Biochemist: The target is an NAD(P)H-dependent oxidoreductase from a Solirubrobacterales bacterium.

Target sequence: MQVLAIDGSPKGHGHTAVVLSEVLRTTEGLGADTELVSLVDVDMEQVIDQIGRADGVIMGSPVYRASYAFPLKNLLDHLPRGMAEWGETRAPLQGKPVVAVTTSASLHHFLALNDLRNVLANFFASHVVPPGLHVAHEGFIDDERLVESFAGLAARQGQALVEMIVAMRESPTLRSLVPQA

Starting minibinder: SEEEEDAAAIEIVEELYEIDKDYLNTEEKKRSFVDYVLEQVADYIREYFPDISEEGIQRVLELARELLAELLK

A model of the two together, with the target as the first chain:
């Protein structure tokens, strides 16, 4: 079982990476092979290939204004969906279990998690673990640690992700749903 | 007012540019970034200036586009 976390922060190695690491820690404890990738450190084709090989993905980003960050937006704008009319033969997120994570870097945090979840579910036909996880500034003890309640929520997301990966093995229709647009 | 609309657009453009400027290292990323910022400006303006006309939104987006073109030189 392979679980990939993607840090969409334009700076990397900050609060978003801390939350992603907490989710990953739980999946690792349940037997997953884990990797954390920062979009500022990798080539686009490399990360597209890594998503395709993963059994589950965790997509994380800080929120700036009312949106997730540009590196993640740019990834999602270039990620293939298997749409033949676009010349696409790959669909790395189709039927994929996904956890959505956002962190607050400003006061305008409240809608971006929903937007990210909608894109992942509707545009890519991935299976997004409800309700996702948003961690505002107050959810951090310091730059490296979550408040206990938010660490618990991150663990629950990680456990749910692993359970969904297992469930997908017996769910051929869920693996083959396609985007309408 | 138009002054408040313009000030909001300028603030959004400048803030997002400062956040992402080191990542904007190819022409493709810069073109995609313009679309990303204009979408955020439009969303903010529609939310906080709900009586704005469509012509008013296009005016503000043109201002934002011009500022982005200057910043991305």
């Amino acid at each position: 079982m392979q679980v990939l976390a993607i840090d969409g922060s334009p700076k990397g190695h900050g609060h978003t990476a801390v939350v992603l690491s907490e989710v990953l820690r739980t999946t690792e404890g349940l037997g997953a092979d884990t990797e954390l990738v920062s979009l500022v450190d990798v080539d686009m084709e490399q990360v597209i290939d890594q998503i395709g090989r993963a059994d589950g993905v965790i997509m994380g980003s800080p929120v700036y204004r009312a949106s997730y960050a540009f590196p993640l937006k740019n990834l999602l704008d270039h990620l293939p969906r298997g749409m033949a009319e676009w010349g696409e033969t790959r669909a790395p997120l189709q039927g994929k279990p996904v956890v959505a994570v956002t962190t607050s870097a400003s006061l305008h945090h409240f809608l971006a998690l929903n937007d990210l979840r909608n894109v992942l579910a509707n545009f890519f036909a991935s299976h997004v673990v409800p309700p996702g996880l948003h961690v505002a500034h107050e959810g951090f003890i310091d730059d490296e640690r979550l408040v206990e309640s938010f660490a618990g929520l991150a663990a629950r997301q990680g456990q749910a992700l692993v359970e969904m990966i297992v469930a997908m093995r017996e769910s051929p229709t869920l693996r083959s749903l396609v985007p309408q647009a | 007012s138009e002054e408040e609309e313009d000030a909001a657009a300028i603030e959004i453009v400048e803030e997002l540019y400062e956040i992402d400027k080191d990542y904007l290292n190819t022409e493709e990323k810069k073109r995609s970034f313009v679309d990303y910022v204009l979408e955020q400006v439009a969303d903010y303006i529609r939310e906080y200036f709900p009586d704005i006309s469509e012509e008013g939104i296009q005016r503000v987006l043109e201002l934002a586009r011009e500022l982005l073109a200057e910043l991305l030189k």

Structural biologist: The structures and the direction of every binding change are computed predictions, unconfirmed by measurement.

Biochemist: The first round mutates the binder with Ile19Glu/Tyr36Ser. Ile19 rests on target Pro10 and Tyr64, while Tyr36 meets target Ala69, Phe70 and Lys73 and hydrogen-bonds to the target's Tyr68 backbone. Does the variant outperform the parent sequence?

Structural biologist: No, it is predicted to underperform badly. No reliable binding pose emerges, perhaps because both mutations remove nonpolar surface, though their effects can't be separated.

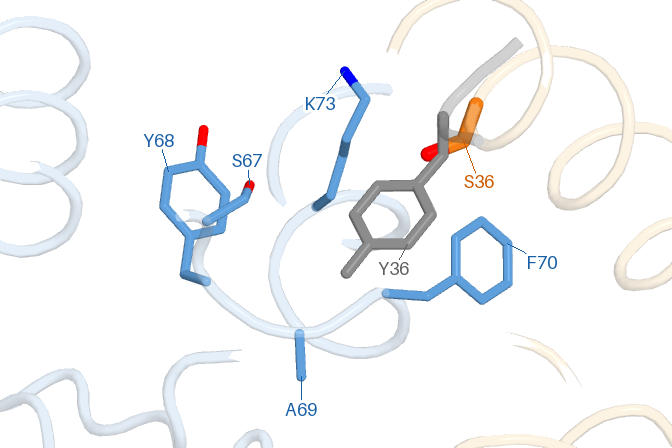
Tyr36Ser near target Tyr68, Ala69, Phe70 and Lys73, with the old side chain gray, the new one orange and target residues blue. In every panel, a dashed line is a polar contact in that particular model; the text counts only contacts that most of the models share.

Biochemist: Binder Leu24, in a loop, leans on target Phe70. Is Leu24Trp going to bind worse?

Structural biologist: Yes, far worse in the prediction, which can't place the binder with confidence. The bulky indole may not fit where leucine does.

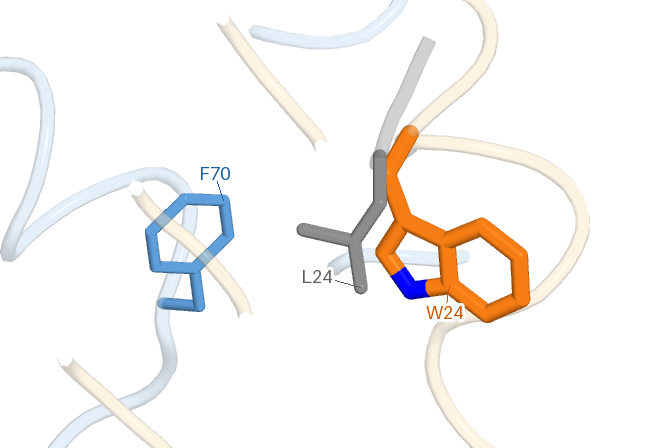
Leu24Trp beside target Phe70.

Biochemist: Binder Tyr23, in helix 1, covers target Val40, Phe70 and Pro71, and Phe33, in the binder's helix 2, meets that same Phe70. True or false: Tyr23Gln/Phe33Arg strengthens binding.

Structural biologist: False; predicted binding gets much weaker, with no convincing complex. Trading two aromatics for polar and charged side chains probably suits this hydrophobic patch poorly.

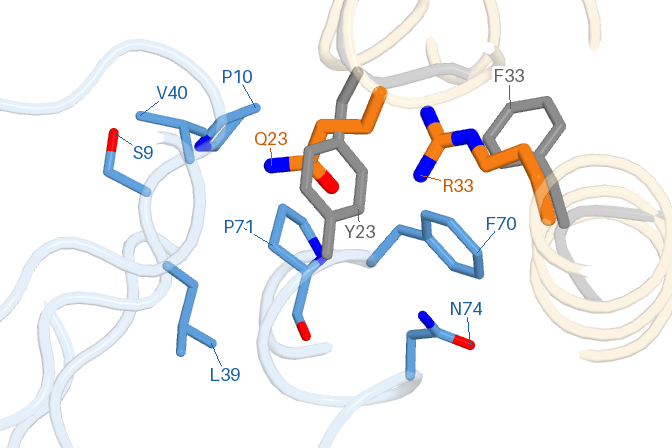
Tyr23Gln/Phe33Arg overlaid on the parent's pose, near target Val40, Phe70 and Pro71.

Biochemist: Leu16, in the binder's helix 1, only grazes target Tyr64. What's the effect of Leu16Asp?

Structural biologist: Negative, and strongly so in the prediction. The pose becomes uncertain, which so slight a contact hardly explains. Aspartate, charged and a poor helix former, may unsettle the binder's fold.

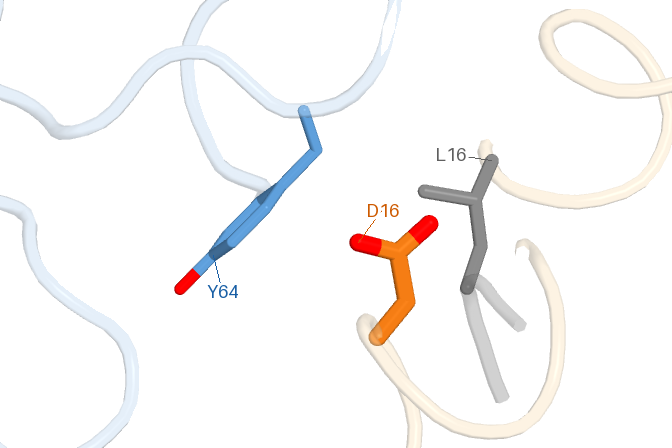
Leu16Asp beside target Tyr64.

Biochemist: Binder Ser32, in helix 2, sits against target Phe70, while binder Ile57, in helix 3, has no lasting target contact. Tighter or looser after Ser32Gly/Ile57Met?

Structural biologist: Tighter, as computed, so this replaces the starting design as the parent sequence. Gly32 only brushes target Phe70, and binder Tyr23 gains a hydrogen bond to target Asn74. Glycine may let the surfaces settle together, but methionine could contribute from within the binder.

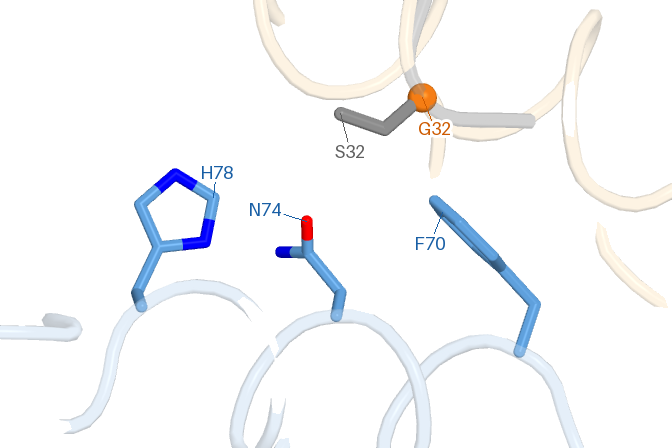
Ser32Gly near target Phe70, Asn74 and His78.

Biochemist: Binder Ile12, in helix 1, just reaches target Arg65. Does Ile12Val outperform the new parent sequence?

Structural biologist: No, it is expected to underperform. Val12 keeps that faint contact and binder Glu11 gains a salt bridge to target Arg65, so the contacts don't explain the decline.

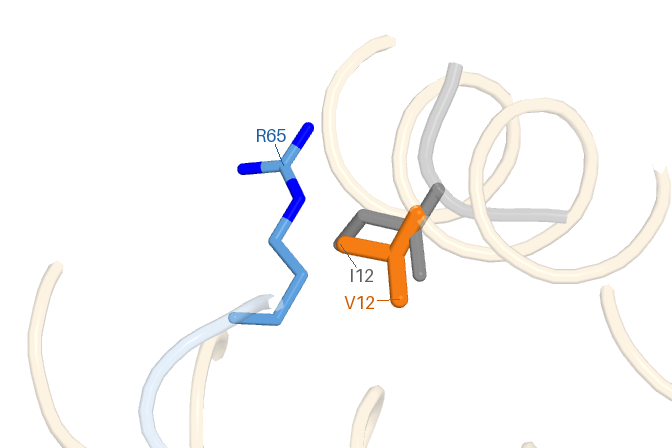
Ile12Val beside target Arg65.

Biochemist: Binder Lys29, in helix 2, skims target Phe70 and Asn74. Is Lys29Leu going to bind worse?

Structural biologist: No, about equally by prediction, so lysine stays. Leu29 settles against target Phe70, but binder Tyr23 loses its bond to target Asn74, and binder Glu28 its packing against target His78. These changes may cancel.

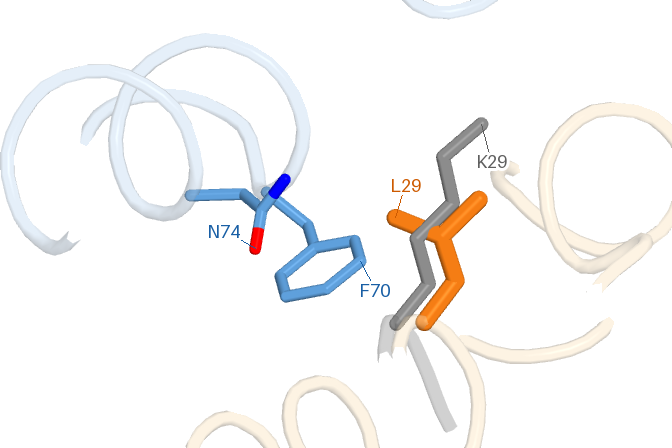
Lys29Leu near target Phe70 and Asn74.

Biochemist: Binder Glu15, in helix 1, lies against target Arg65 in a salt bridge. Binder Glu28, in helix 2, touches and hydrogen-bonds to target His78. True or false: Glu15Asn/Glu28Ile strengthens binding.

Structural biologist: False; modelled binding is far weaker. Both new residues scarcely reach their partners, though binder Ile12 now presses on target Arg65. Losing the polar interactions is the likely cause, with each one's share unknown.

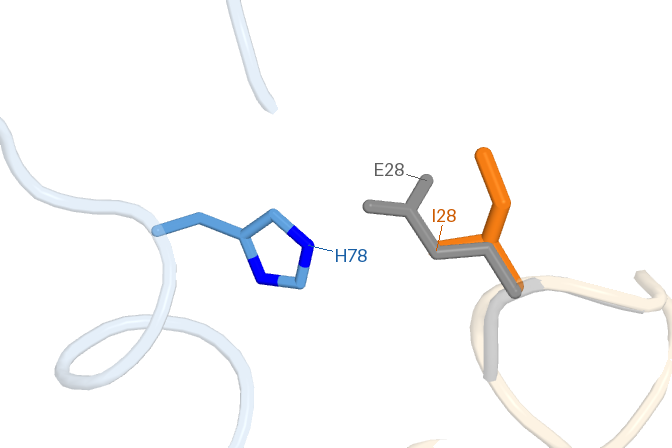
Glu28Ile beside target His78.

Biochemist: Next is Tyr23Phe/Tyr44Asn. Tyr23 covers target Val40, Phe70 and Pro71 and bonds to target Asn74, while Tyr44, in helix 2, grazes target Arg65. The effect?

Structural biologist: Positive, as predicted, and both mutations enter the parent sequence. Phe23 keeps the hydrophobic contacts and touches target Asn74 without the bond, while Asn44 rests against target Arg65. Binder Gln40 gains a hydrogen bond to the target's Tyr64 backbone, and binder Tyr48 one to target Arg65. Either a less polar ring or a better fit around the arginine could be responsible.

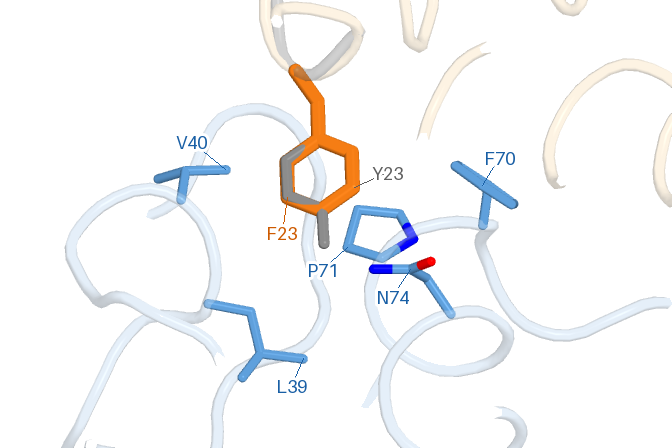
Tyr23Phe among target Val40, Phe70, Pro71 and Asn74.

Biochemist: Binder Glu15 still forms its salt bridge with target Arg65. Tighter or looser after Glu15Ala?

Structural biologist: Looser, according to the prediction. Ala15 hardly reaches the arginine, and binder Tyr48 loses its hydrogen bond there too. This single mutation suggests that the charge pair matters in itself.

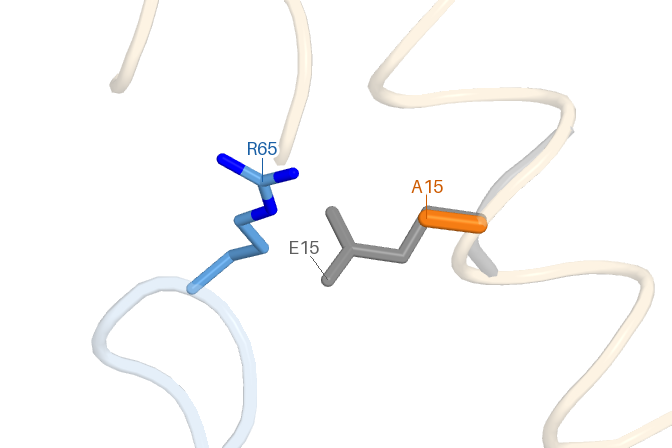
Glu15Ala beside target Arg65.

Biochemist: Binder Ile19, in helix 1, contacts target Pro10 and Tyr64. Does Ile19Glu alone outperform the parent sequence?

Structural biologist: No, it is modelled to underperform. Glu19 still meets target Tyr64 and forms a salt bridge with target Lys11, and binder Asp20 now leans on target Pro10, but binder Gln40 loses its backbone bond to the target. The new charge pair apparently can't repay the cost of a carboxylate against nonpolar surface.

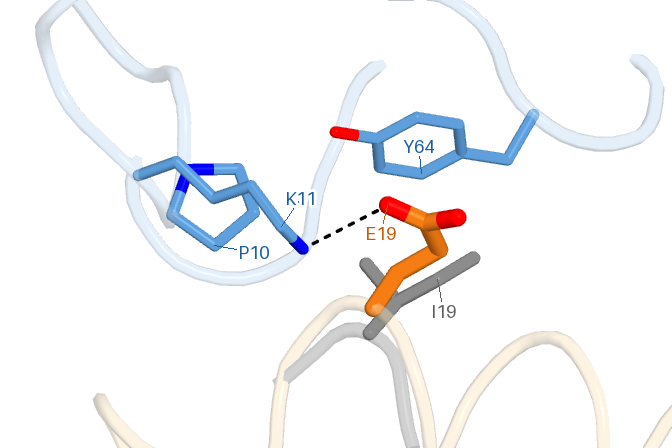
Ile19Glu near target Pro10, Lys11 and Tyr64.

Biochemist: Its helix neighbour, Asp20, lightly touches target Pro10, Phe70 and Pro71. Is Asp20His going to bind worse?

Structural biologist: No, better by prediction, and this becomes the parent sequence. His20 nestles against target Pro10, Tyr64 and Phe70 and hydrogen-bonds to that phenylalanine's backbone. A largely neutral ring probably suits this nonpolar spot better than an acid, enough to offset binder Ile19 and Glu28 losing their packing against target Pro10 and His78, respectively.

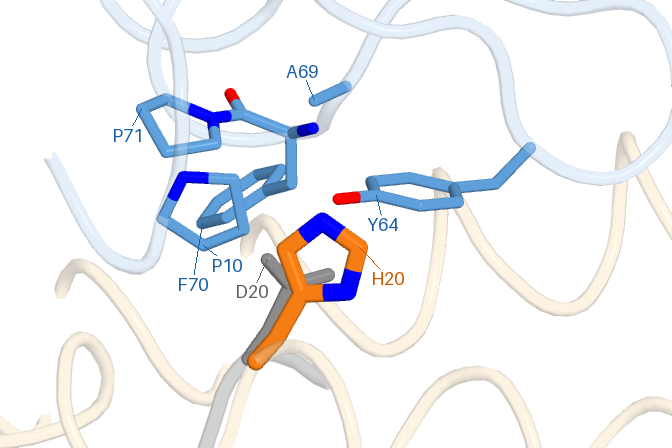
Asp20His among target Pro10, Tyr64, Phe70 and Pro71.

Biochemist: Binder Leu16 brushes target Tyr64 and Arg65, and binder Phe23 covers target Val40, Phe70 and Pro71. True or false: Leu16Glu/Phe23Tyr strengthens binding.

Structural biologist: False; computed binding weakens. Glu16 grazes target Arg65, Tyr23 adds target Leu39 and a bond to target Asn74, and binder Glu18 and Asp22 engage target Lys11. However, binder His20 loses its backbone bond and its packing against target Tyr64, and binder Leu24 slips off target Phe70. Those losses may outweigh the gains, and either mutation could cause them.

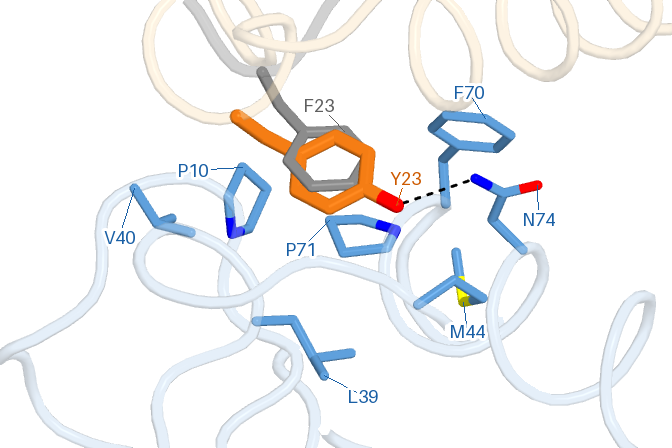
Phe23Tyr near target Leu39, Val40, Phe70, Pro71 and Asn74.

Biochemist: Binder Glu14, in helix 1, makes no consistent target contact. What's the effect of Glu14Lys?

Structural biologist: Neutral, as modelled, and it isn't kept. Lysine doesn't engage the target either, which probably explains why reversing the charge is tolerated.

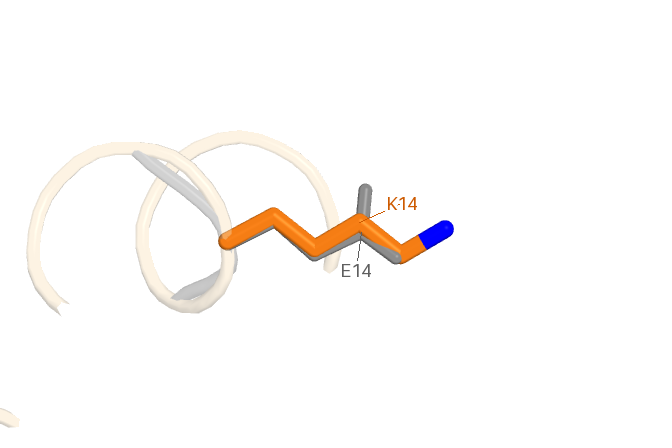
Glu14Lys, with no target residue close enough to draw.

Biochemist: Binder Tyr36, in helix 2, still bonds to the target's Tyr68 backbone and meets target Ala69, Phe70 and Lys73. Tighter or looser after Tyr36His?

Structural biologist: Neither, really, in the prediction, so tyrosine stays. His36 retains only target Phe70, while binder Ile12 gains contact with target Arg65 and binder Gln40 bonds to that arginine's backbone. A smaller ring may suffice, or those gains may compensate.

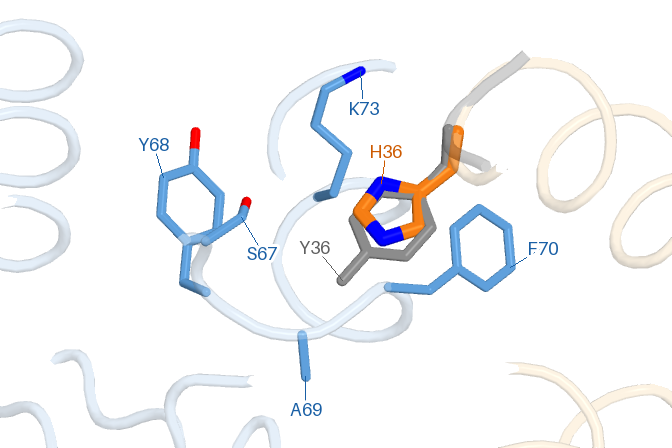
Tyr36His near target Tyr68, Ala69, Phe70 and Lys73.

Biochemist: Glu15Arg/Tyr36Trp changes that same tyrosine and the glutamate paired with target Arg65. Does it outperform the parent sequence?

Structural biologist: No, it is predicted to underperform. Trp36 keeps tyrosine's packing and hydrogen-bonds to target Ser67 instead, but Arg15 has no stable target contact. Losing the salt bridge is a plausible cause, consistent with Glu15Ala, and like charges may repel, though tryptophan's effect isn't isolated.

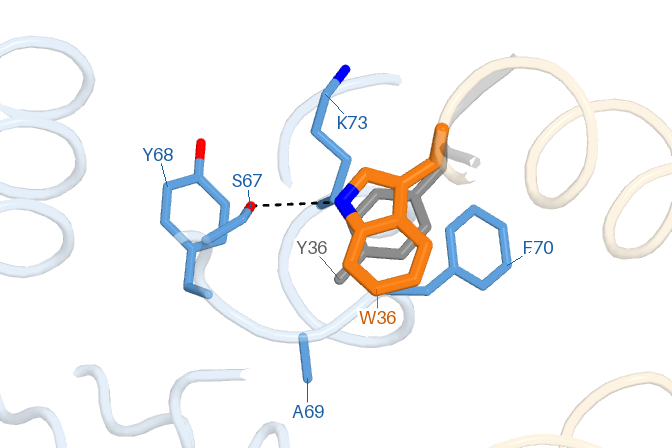
Tyr36Trp near target Ser67, Ala69, Phe70 and Lys73.

Biochemist: Which design comes out best overall?

Structural biologist: The one carrying Asp20His/Tyr23Phe/Ser32Gly/Tyr44Asn/Ile57Met. It is predicted to bind far better than the starting design, with a confidently modelled interface.

Final sequence: SEEEEDAAAIEIVEELYEIHKDFLNTEEKKRGFVDYVLEQVADNIREYFPDISEEGMQRVLELARELLAELLK

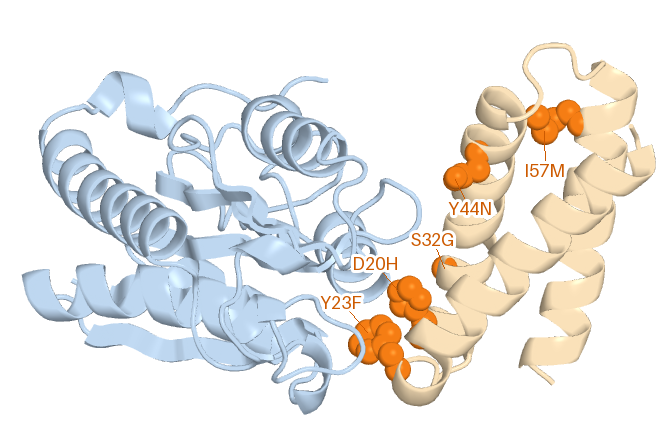
The final complex, with the target pale blue, the binder pale orange and side chains that differ from the start as orange spheres.

Biochemist: So what does this target want from a binder?

Structural biologist: The predictions favor nonpolar and aromatic side chains around target Phe70, supplied by binder Phe23, Leu24, Phe33 and Tyr36, with histidine tolerated at 36. Binder Ile19 covers target Tyr64. The clearest single gain is histidine at binder position 20, a ring that both packs and hydrogen-bonds to the target backbone.

Around that patch, they favor polar partners: binder Glu15 for target Arg65, joined by binder Glu11 and Tyr48, plus binder Glu28 for target His78 and binder Gln40 for the target's Tyr64 backbone. Of these, only Glu15 is tested alone. Likewise, binder Phe23, Gly32, Asn44 and Met57 arrive in pairs, so none earns individual credit.

In the binder, the predictions argue against acids at 16 or 19, tryptophan at 24, valine at 12, polar replacements at 23 and 33 together, and giving up the negative charge at 15.